User: The target is a DUF6894 domain-containing protein from Rhizobium: MTTFYFATKDRETVLDDDEGQDLPDLISAVDEAKRILAEMALDGIPNKNGECLAVEIARSDRIPVVRLTLTTEITYLALKDDAT

The starting binder is a nanobody: QVQLQESGGGLVQPGGSLRLSCAASGFTFDKYYMSWVRQAPGEGREWVSDISPSGKRTFYADSVKGRFTIARDNVKNTLYLLMDSLKSDDTAVYYCARGRIYRPGGLGNITHWGQGTQVTVSS

Co-folded model of the target and the binder:
Amino acid sequence: MTTFYFATKDRETVLDDDEGQDLPDLISAVDEAKRILAEMALDGIPNKNGECLAVEIARSDRIPVVRLTLTTEITYLALKDDAT
Amino acid sequence: QVQLQESGGGLVQPGGSLRLSCAASGFTFDKYYMSWVRQAPGEGREWVSDISPSGKRTFYADSVKGRFTIARDNVKNTLYLLMDSLKSDDTAVYYCARGRIYRPGGLGNITHWGQGTQVTVSS
């Protein structure tokens, strides 16, 4: 068991984790960060290209060791019967 | 630090209604799932309802579906539970609760608890 800290970032907020969570290993921490990103996306997916949601994982030294990002790209394709 | 203060409990007749409130401070309220959990006399804590950080999604225990409504005001940092059609089995101390950031509720994820407010449904 190792204590991991999950800092979250979106367009409006960077929020440090002062509580931590005990998990067996870094693989488990990455899985947890994926769940956090999914919940952030459900609460509000980025509306503009180039914006992202991020989670950074650190151990007790608070030095980030993994960053996960989730980005949305919107590409408008040609409409049916479009002359351009 | 994290503070959760419930209010609005009281004595009510069966079939009656109450609105519980929870004033939250010391954290970025709109980044957390918030929960209501209750504890009847002599029993363990029972999860009642969750609401997502933005308020867009709500979840209820089967025992309260259709009767209770969870809501939040992210400007006022306040959580609500509207309880209708109250039954004697709803008698409990009701706790406002917060888990880890962006984690859905469930007793295993709750890290902070309010003091509780008593709800008594007397027949």
């Amino acid at each position: 068991m190792t204590t991991f800290y999950f800092a979250t970032k979106d367009r409006e907020t960077v929020l440090d984790d002062d509580e931590g969570q005990d998990l067996p290993d870094l693989i488990s921490a990455v899985d947890e960060a994926k769940r956090i990103l999914a919940e952030m996306a459900l609460d509000g997916i980025p509306n503009k290209n180039g914006e992202c949601l991020a989670v950074e994982i650190a151990r007790s030294d608070r030095i980030p060791v993994v960053r996960l990002t989730l980005t949305t790209e919107i590409t408008y394709l040609a409409l049916k019967d479009d002359a351009t | 630090q994290v503070q959760l203060q419930e209010s609005g409990g009281g004595l009510v007749q069966p079939g009656g209604s109450l609105r519980l409130s929870c004033a939250a401070s010391g954290f970025t309220f709109d980044k957390y799932y918030m929960s209501w959990v209750r504890q009847a006399p002599g029993e363990g804590r029972e999860w009642v309802s969750d609401i997502s950080p933005s308020g867009k999604r709500t979840f209820y225990a089967d025992s309260v579906k259709g009767r209770f409504t969870i809501a939040r005001d992210n400007v006022k940092n306040t959580l609500y539970l509207l309880m209708d059609s109250l039954k004697s089995d709803d008698t409990a101390v009701y706790y406002c609760a917060r888990g880890r950031i962006y984690r859905p509720g469930g007793l295993g994820n709750i890290t902070h608890w309010g003091q509780g407010t008593q709800v008594t449904v007397s027949s």

How does it sit?

Advisor: Its CDR1 loop lies against target Asp10, Thr13 and Leu15 and reaches Glu39. CDR2 meets the target's helical Glu39, Leu42 and Asp43, while CDR3 spans strand and helix residues and pairs with Glu19 in a target loop. Numbering is sequential along each chain, not an antibody scheme. All structures and outcomes here are computed, not measured.

User: The first swap is binder tyrosine 32 to lysine, where the tyrosine has no steady target contact. Is the target predicted to be held more firmly?

Advisor: No, far less firmly. No reliable pose emerges, so contacts cannot explain why. The starting design remains the parent sequence, the best so far, on which each round builds.

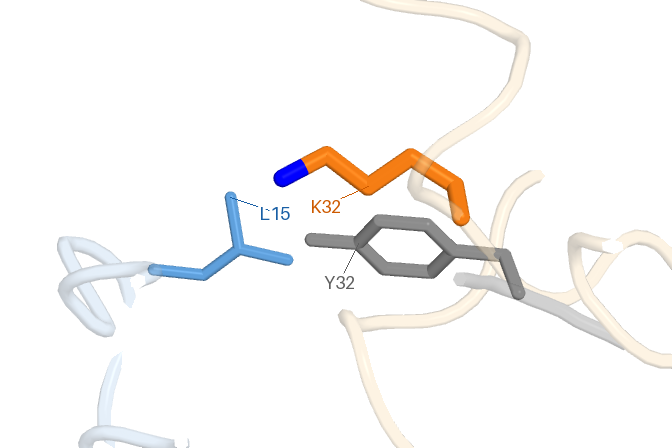
Tyrosine 32 to lysine near target Leu15, with the old side chain gray, the new one orange and target residues blue. In every panel, a dashed line is a polar contact in that particular model; the text goes by what most predictions agree on, which may be fewer bonds.

User: Now pair tyrosine 32 to lysine with lysine 56 to arginine. Binder Lys56 hydrogen-bonds to the backbone of target Asp43. Claim: predicted binding improves. Agree or disagree?

Advisor: Disagree; it is predicted to bind far worse. The pose is again uncertain, and the swap at 32 may be enough to account for that.

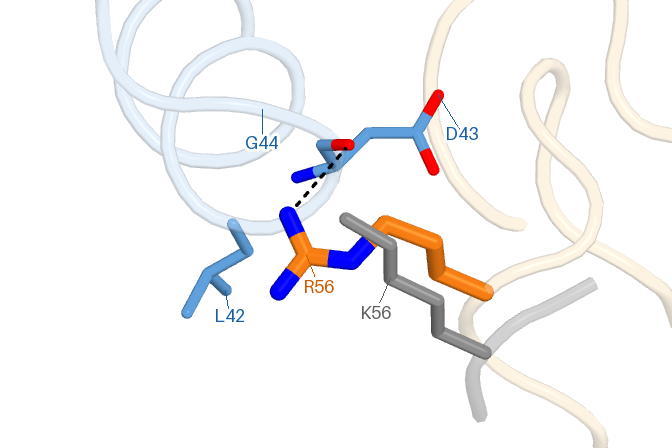
Lysine 56 to arginine near target Leu42, Asp43 and Gly44.

User: Binder Arg98 forms a salt bridge with target Glu19. Is modelled binding increased, decreased or unchanged by arginine 98 to leucine?

Advisor: Greatly decreased, with no dependable pose predicted. Leucine cannot pair with a carboxylate, so the lost bridge is a likely cause.

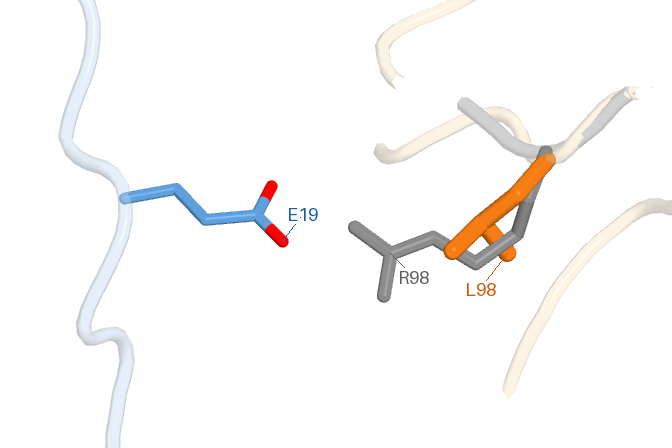
Arginine 98 to leucine, overlaid on the parent's pose near target Glu19.

User: Binder Arg103 bridges to target Glu32, hydrogen-bonds to Gln21 and rests against Ile36. Tighter or looser after arginine 103 to glutamine plus tyrosine 32 to lysine?

Advisor: Much looser, by prediction. Binder Lys32 pairs with target Asp18, but the glutamine only grazes the target. The new bridge apparently fails to repay what is lost.

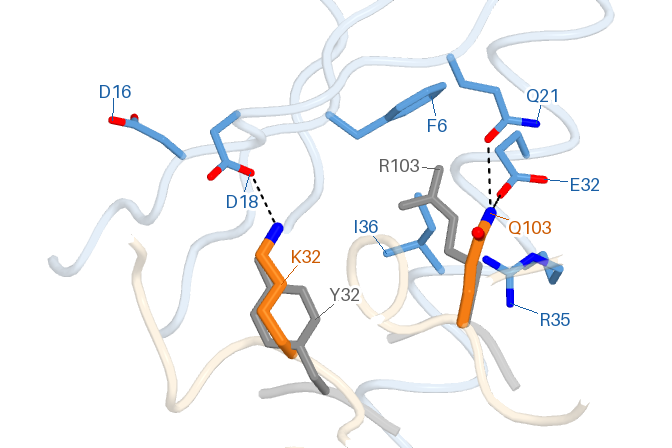
Arginine 103 to glutamine and tyrosine 32 to lysine, with target Asp18, Gln21, Glu32 and Arg35.

User: Binder Asp30 just brushes target Asp43. Would you keep or drop aspartate 30 to serine with tyrosine 32 to lysine?

Advisor: Drop it; predicted binding suffers. The serine makes no steady contact, and the lysine merely skims target Leu15, perhaps leaving its charge without a partner.

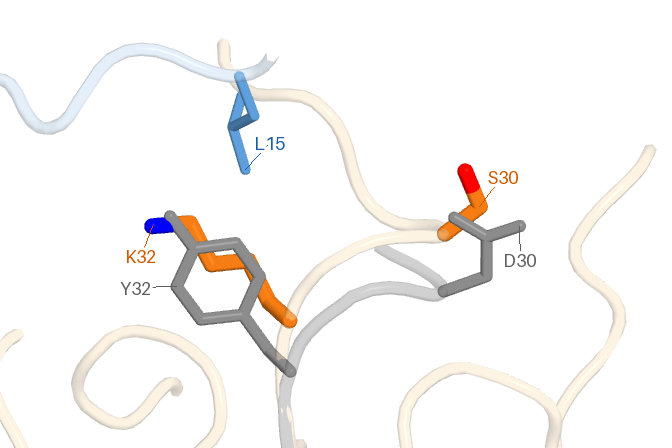
Aspartate 30 to serine and tyrosine 32 to lysine near target Leu15.

User: Take proline 53 to leucine with arginine 100 to aspartate. The proline rests on target Asp43; the arginine contacts target Gln21 and hydrogen-bonds to Gly20's backbone. Enhancing, neutral or detrimental?

Advisor: Strongly detrimental to predicted affinity, with no trustworthy pose. A negative charge may suit this acidic surface poorly, though the swaps cannot be separated.

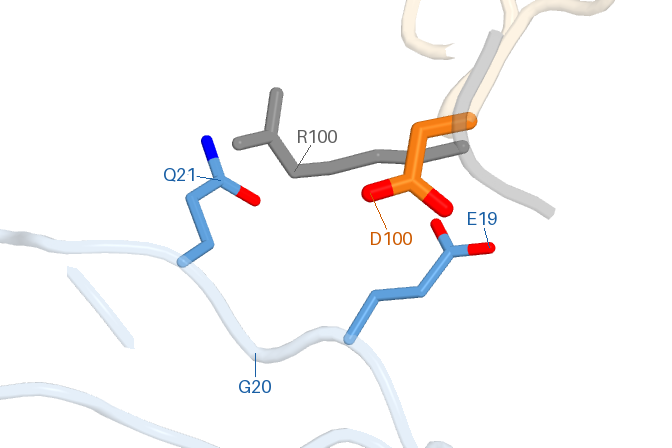
Arginine 100 to aspartate, overlaid on the parent's pose near target Glu19, Gly20 and Gln21.

User: Binder Pro104 lies against target Glu39. Does arginine 103 to leucine with proline 104 to serine give a firmer hold?

Advisor: No, a far weaker one is predicted. Leucine meets target Arg35 and Ile36 without the arginine's polar bonds, and serine hardly reaches Glu39. Losing proline may also slacken the loop.

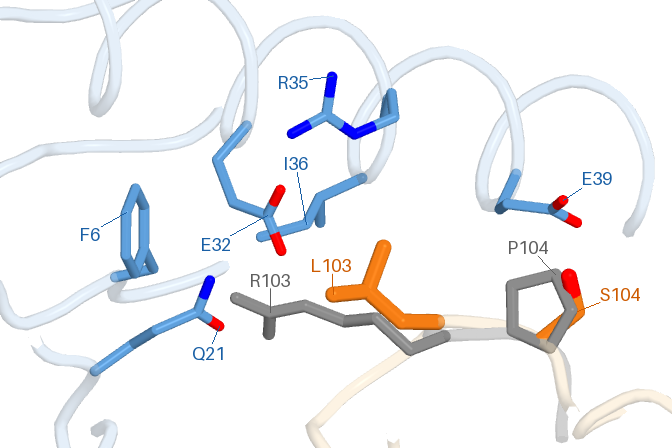
Arginine 103 to leucine and proline 104 to serine, with target Arg35, Ile36 and Glu39.

User: Binder Lys31 bridges to target Asp10 and touches Thr13 and Leu15. Claim: lysine 31 to leucine with tyrosine 32 to lysine beats the parent sequence. Agree?

Advisor: Agree, it is predicted to bind better and becomes the parent sequence. The pose shifts: leucine nestles against target Thr8, Leu15 and Asp17, while binder Lys32 bridges to target Asp17 and Glu19. Binder Thr28, Ser52 and Ile101 gain hydrogen bonds. Since Lys32 alone does badly, the leucine's packing probably helps place it between the acids.

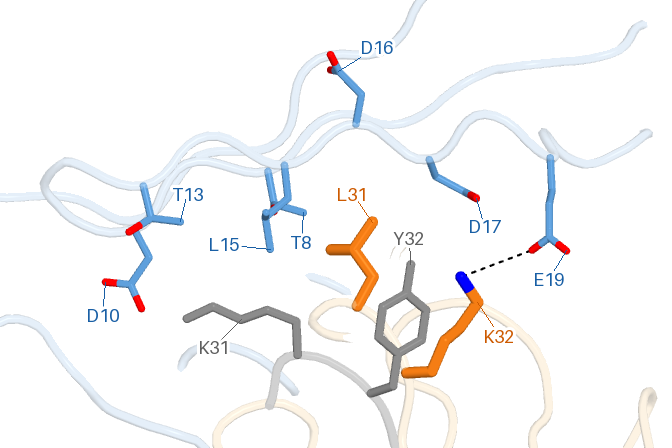
Lysine 31 to leucine and tyrosine 32 to lysine, with target Thr8, Leu15, Asp17 and Glu19.

User: Is binding increased, decreased or unchanged by proline 104 to lysine? The proline still sits against target Glu39.

Advisor: Sharply decreased in the prediction, without a settled pose. Proline's rigid shape may matter more than offering that glutamate an opposite charge.

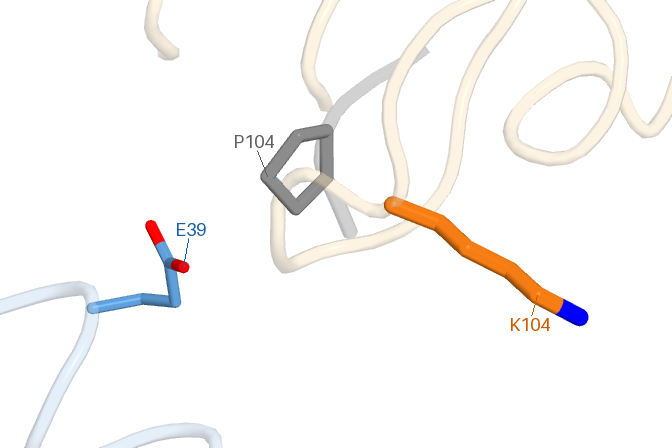
Proline 104 to lysine, overlaid on the parent's pose near target Glu39.

User: Tighter or looser after arginine 98 to asparagine, at the bridge to target Glu19?

Advisor: Far looser, as modelled, and the pose is unreliable. Neither a polar nor a greasy replacement serves, suggesting that charge and reach both count.

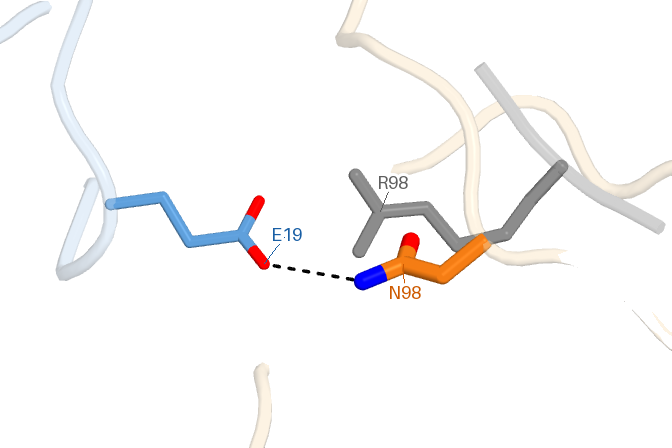
Arginine 98 to asparagine near target Glu19.

User: Binder Arg103 now bridges to target Glu32 while pressing against the positive Arg35. Keep or drop arginine 103 to glutamine?

Advisor: Keep it; predicted binding improves, making this the parent sequence. Glutamine still touches target Arg35, presumably without the repulsion. Binder Arg100 takes over target Glu32, though it too comes near Arg35. This swap was part of a losing pair earlier, so its surroundings seem to matter.

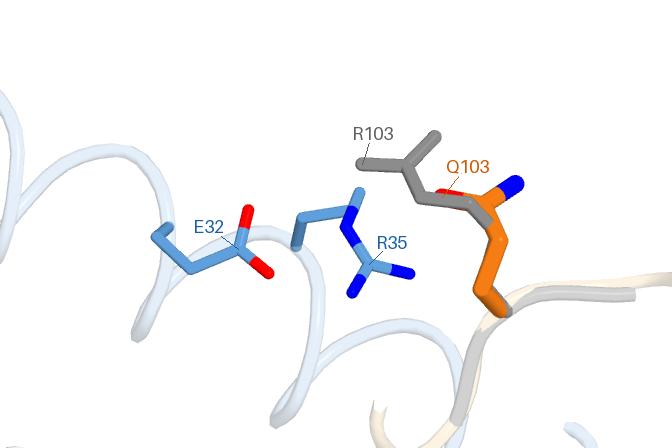
Arginine 103 to glutamine near target Glu32 and Arg35.

User: Consider tyrosine 33 to arginine with tyrosine 102 to isoleucine. Binder Tyr33 hydrogen-bonds to target Glu39; binder Tyr102 lies on target Ile36, Glu39 and Met40, its backbone bonding to Arg35. Enhancing, neutral or detrimental?

Advisor: Highly detrimental to computed affinity, leaving no credible pose. Isoleucine may cover the helix less well than a ring, but either swap could be responsible.

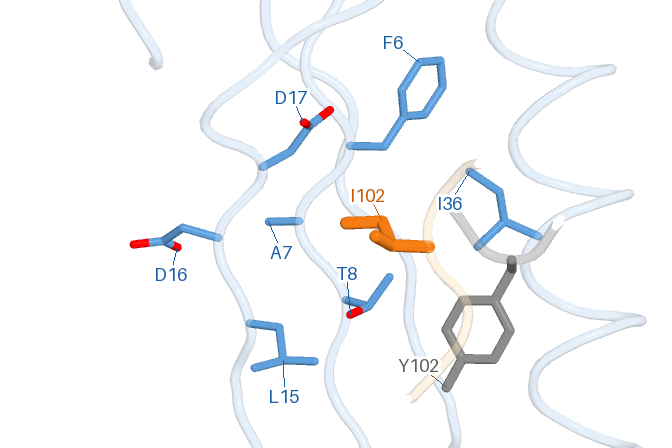
Tyrosine 102 to isoleucine, with target Phe6, Thr8, Leu15 and Ile36.

User: Binder Asp30 now contacts target Leu15, and binder Lys56 grazes target Asp43. Does aspartate 30 to serine with lysine 56 to arginine hold the target more firmly?

Advisor: Yes, more firmly by prediction, and both join the parent sequence. Serine only brushes target Leu15, and arginine skims Asp43 and Gly44, so contacts do not explain the gain. Shedding negative charge near an acidic surface might help.

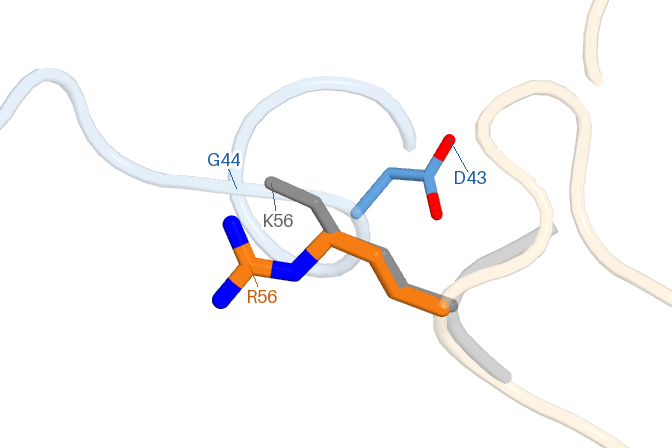
Lysine 56 to arginine near target Asp43 and Gly44.

User: Binder Ser54 hydrogen-bonds to target Asp43 through both backbone and side chain. Claim: serine 54 to phenylalanine makes a better binder. Agree?

Advisor: Disagree; it is expected to bind worse. The backbone bond survives, but the hydroxyl's bond goes, which probably explains the decline.

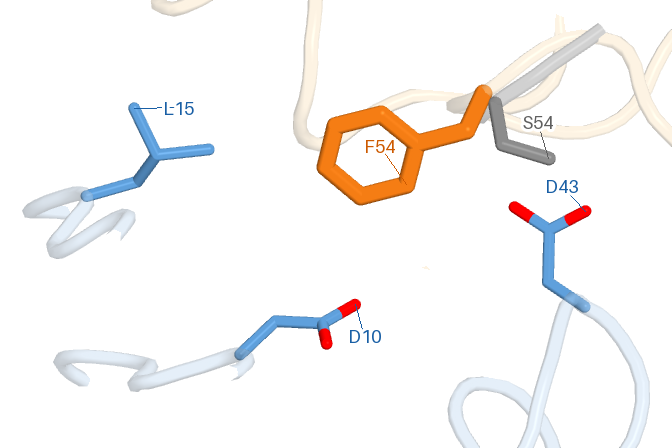
Serine 54 to phenylalanine, with target Asp10, Leu15 and Asp43.

User: How would you classify binding after leucine 31 to arginine with proline 104 to arginine? The leucine touches target Thr8, Leu15 and Asp17, and the proline target Glu39.

Advisor: Greatly decreased, as predicted. Binder Arg31 bonds to target Thr8 and Asp10, but binder Lys32 loses target Asp17, and position 104 loses steady contact. The new polar bonds apparently cannot offset the disruption.

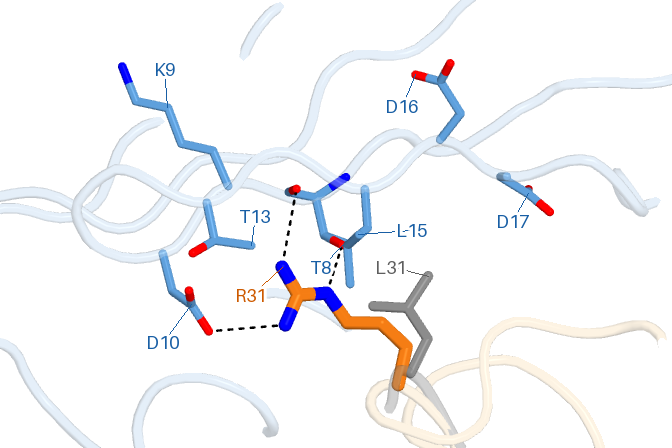
Leucine 31 to arginine, with target Thr8, Asp10, Leu15 and Asp17.

User: Tighter or looser after proline 53 to histidine with tyrosine 102 to methionine? The proline lightly touches target Asp43, and the tyrosine covers the helix.

Advisor: Much looser in the prediction, with no clear pose. Both swaps give up rigid shapes, which may spoil the fit, but neither is tested alone.

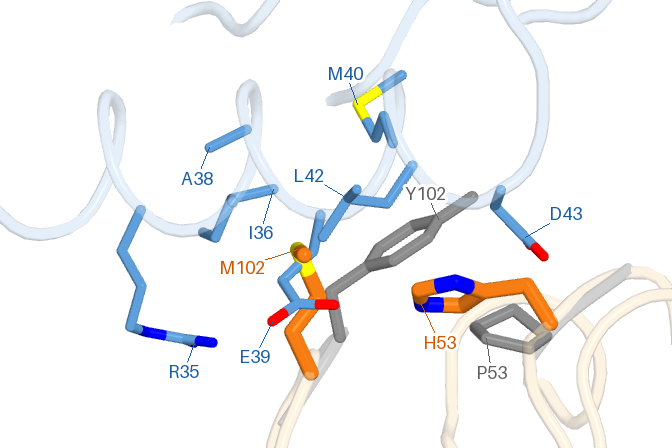
Proline 53 to histidine and tyrosine 102 to methionine, overlaid on the parent's pose near target Ile36, Met40 and Asp43.

User: Binder Arg57 bridges to target Glu39 and leans on Leu42. Keep or drop arginine 57 to asparagine with tyrosine 102 to phenylalanine?

Advisor: Drop it; predicted binding suffers badly, and the pose is uncertain. The ring remains, so the lost bridge, the lost hydroxyl or both could be the cause.

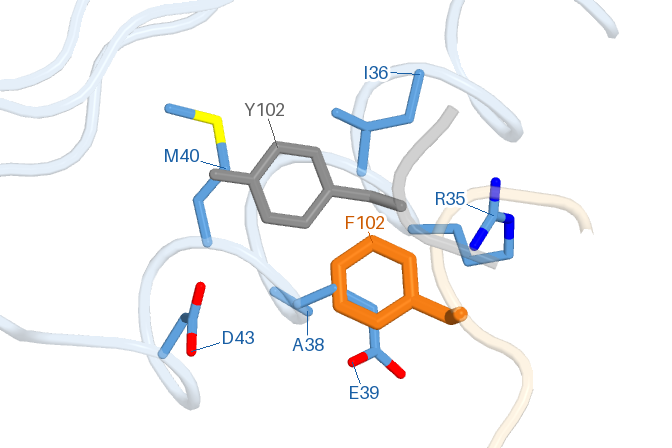
Tyrosine 102 to phenylalanine, overlaid on the parent's pose near target Ile36, Glu39 and Met40.

User: Is proline 53 to histidine with glutamine 103 to threonine enhancing, neutral or detrimental? The proline skims target Asp43, and the glutamine rests on target Arg35.

Advisor: Very detrimental to predicted affinity, with no reliable placement. Histidine may distort CDR2, or the short, branched threonine may fit poorly.

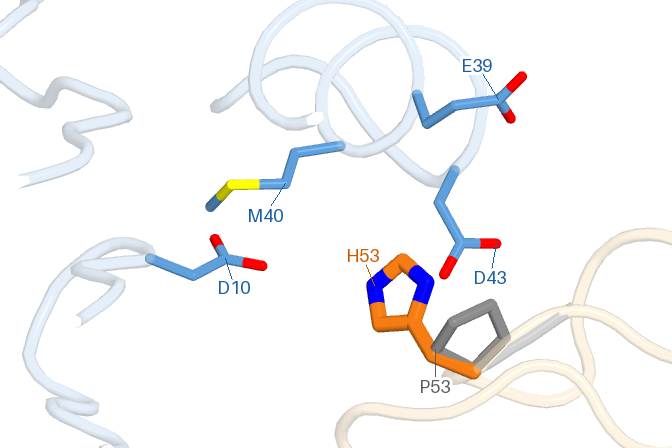
Proline 53 to histidine, overlaid on the parent's pose near target Glu39, Met40 and Asp43.

User: Binder Arg100 bridges to target Glu32; binder Ile101 touches target Asp17 and Ile36, its backbone bonding to Arg35. Is the hold firmer after arginine 100 to lysine with isoleucine 101 to proline?

Advisor: No, it is predicted to be far weaker, without a dependable pose. Lysine keeps the charge but changes its geometry, while proline restricts the backbone and cannot donate a hydrogen bond. Either might hurt.

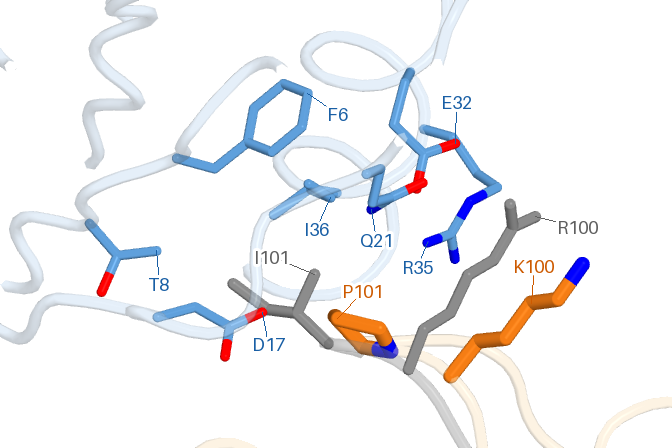
Arginine 100 to lysine and isoleucine 101 to proline, overlaid on the parent's pose near target Asp17, Glu32, Arg35 and Ile36.

User: Which design comes out best?

Advisor: The one carrying Ser30, Leu31, Lys32, Arg56 and Gln103, with a confident modelled interface and far better predicted binding than the start: QVQLQESGGGLVQPGGSLRLSCAASGFTFSLKYMSWVRQAPGEGREWVSDISPSGRRTFYADSVKGRFTIARDNVKNTLYLLMDSLKSDDTAVYYCARGRIYQPGGLGNITHWGQGTQVTVSS

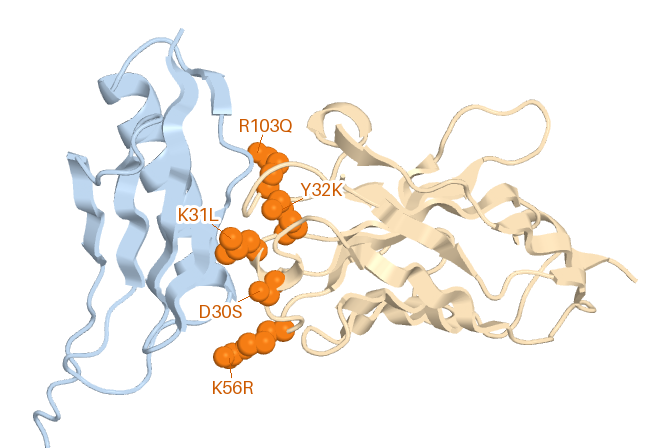
The final complex, with the target pale blue, the binder pale orange and the changed side chains as orange spheres.

User: What does this target want from a binder?

Advisor: The predictions favor positive side chains placed against particular acids: binder Lys32 at target Asp17 and Glu19, and binder Arg98, Arg100 and Arg57 at target Glu19, Glu32 and Glu39, respectively. They favor a hydrophobic leucine at 31 accompanying Lys32, a small hydroxyl at 54 for target Asp43, and, in the shifted pose, neutral glutamine at 103 beside target Arg35. Binder Tyr33, Ile101, Tyr102 and Pro104 supply aromatic and nonpolar surface against the helix, though the evidence for most of these comes from paired swaps.

They disfavor removing the charge at 98, putting a bulky ring at 54, replacing the binder's prolines at 53 or 104, and adding positive charge merely because an acid is nearby.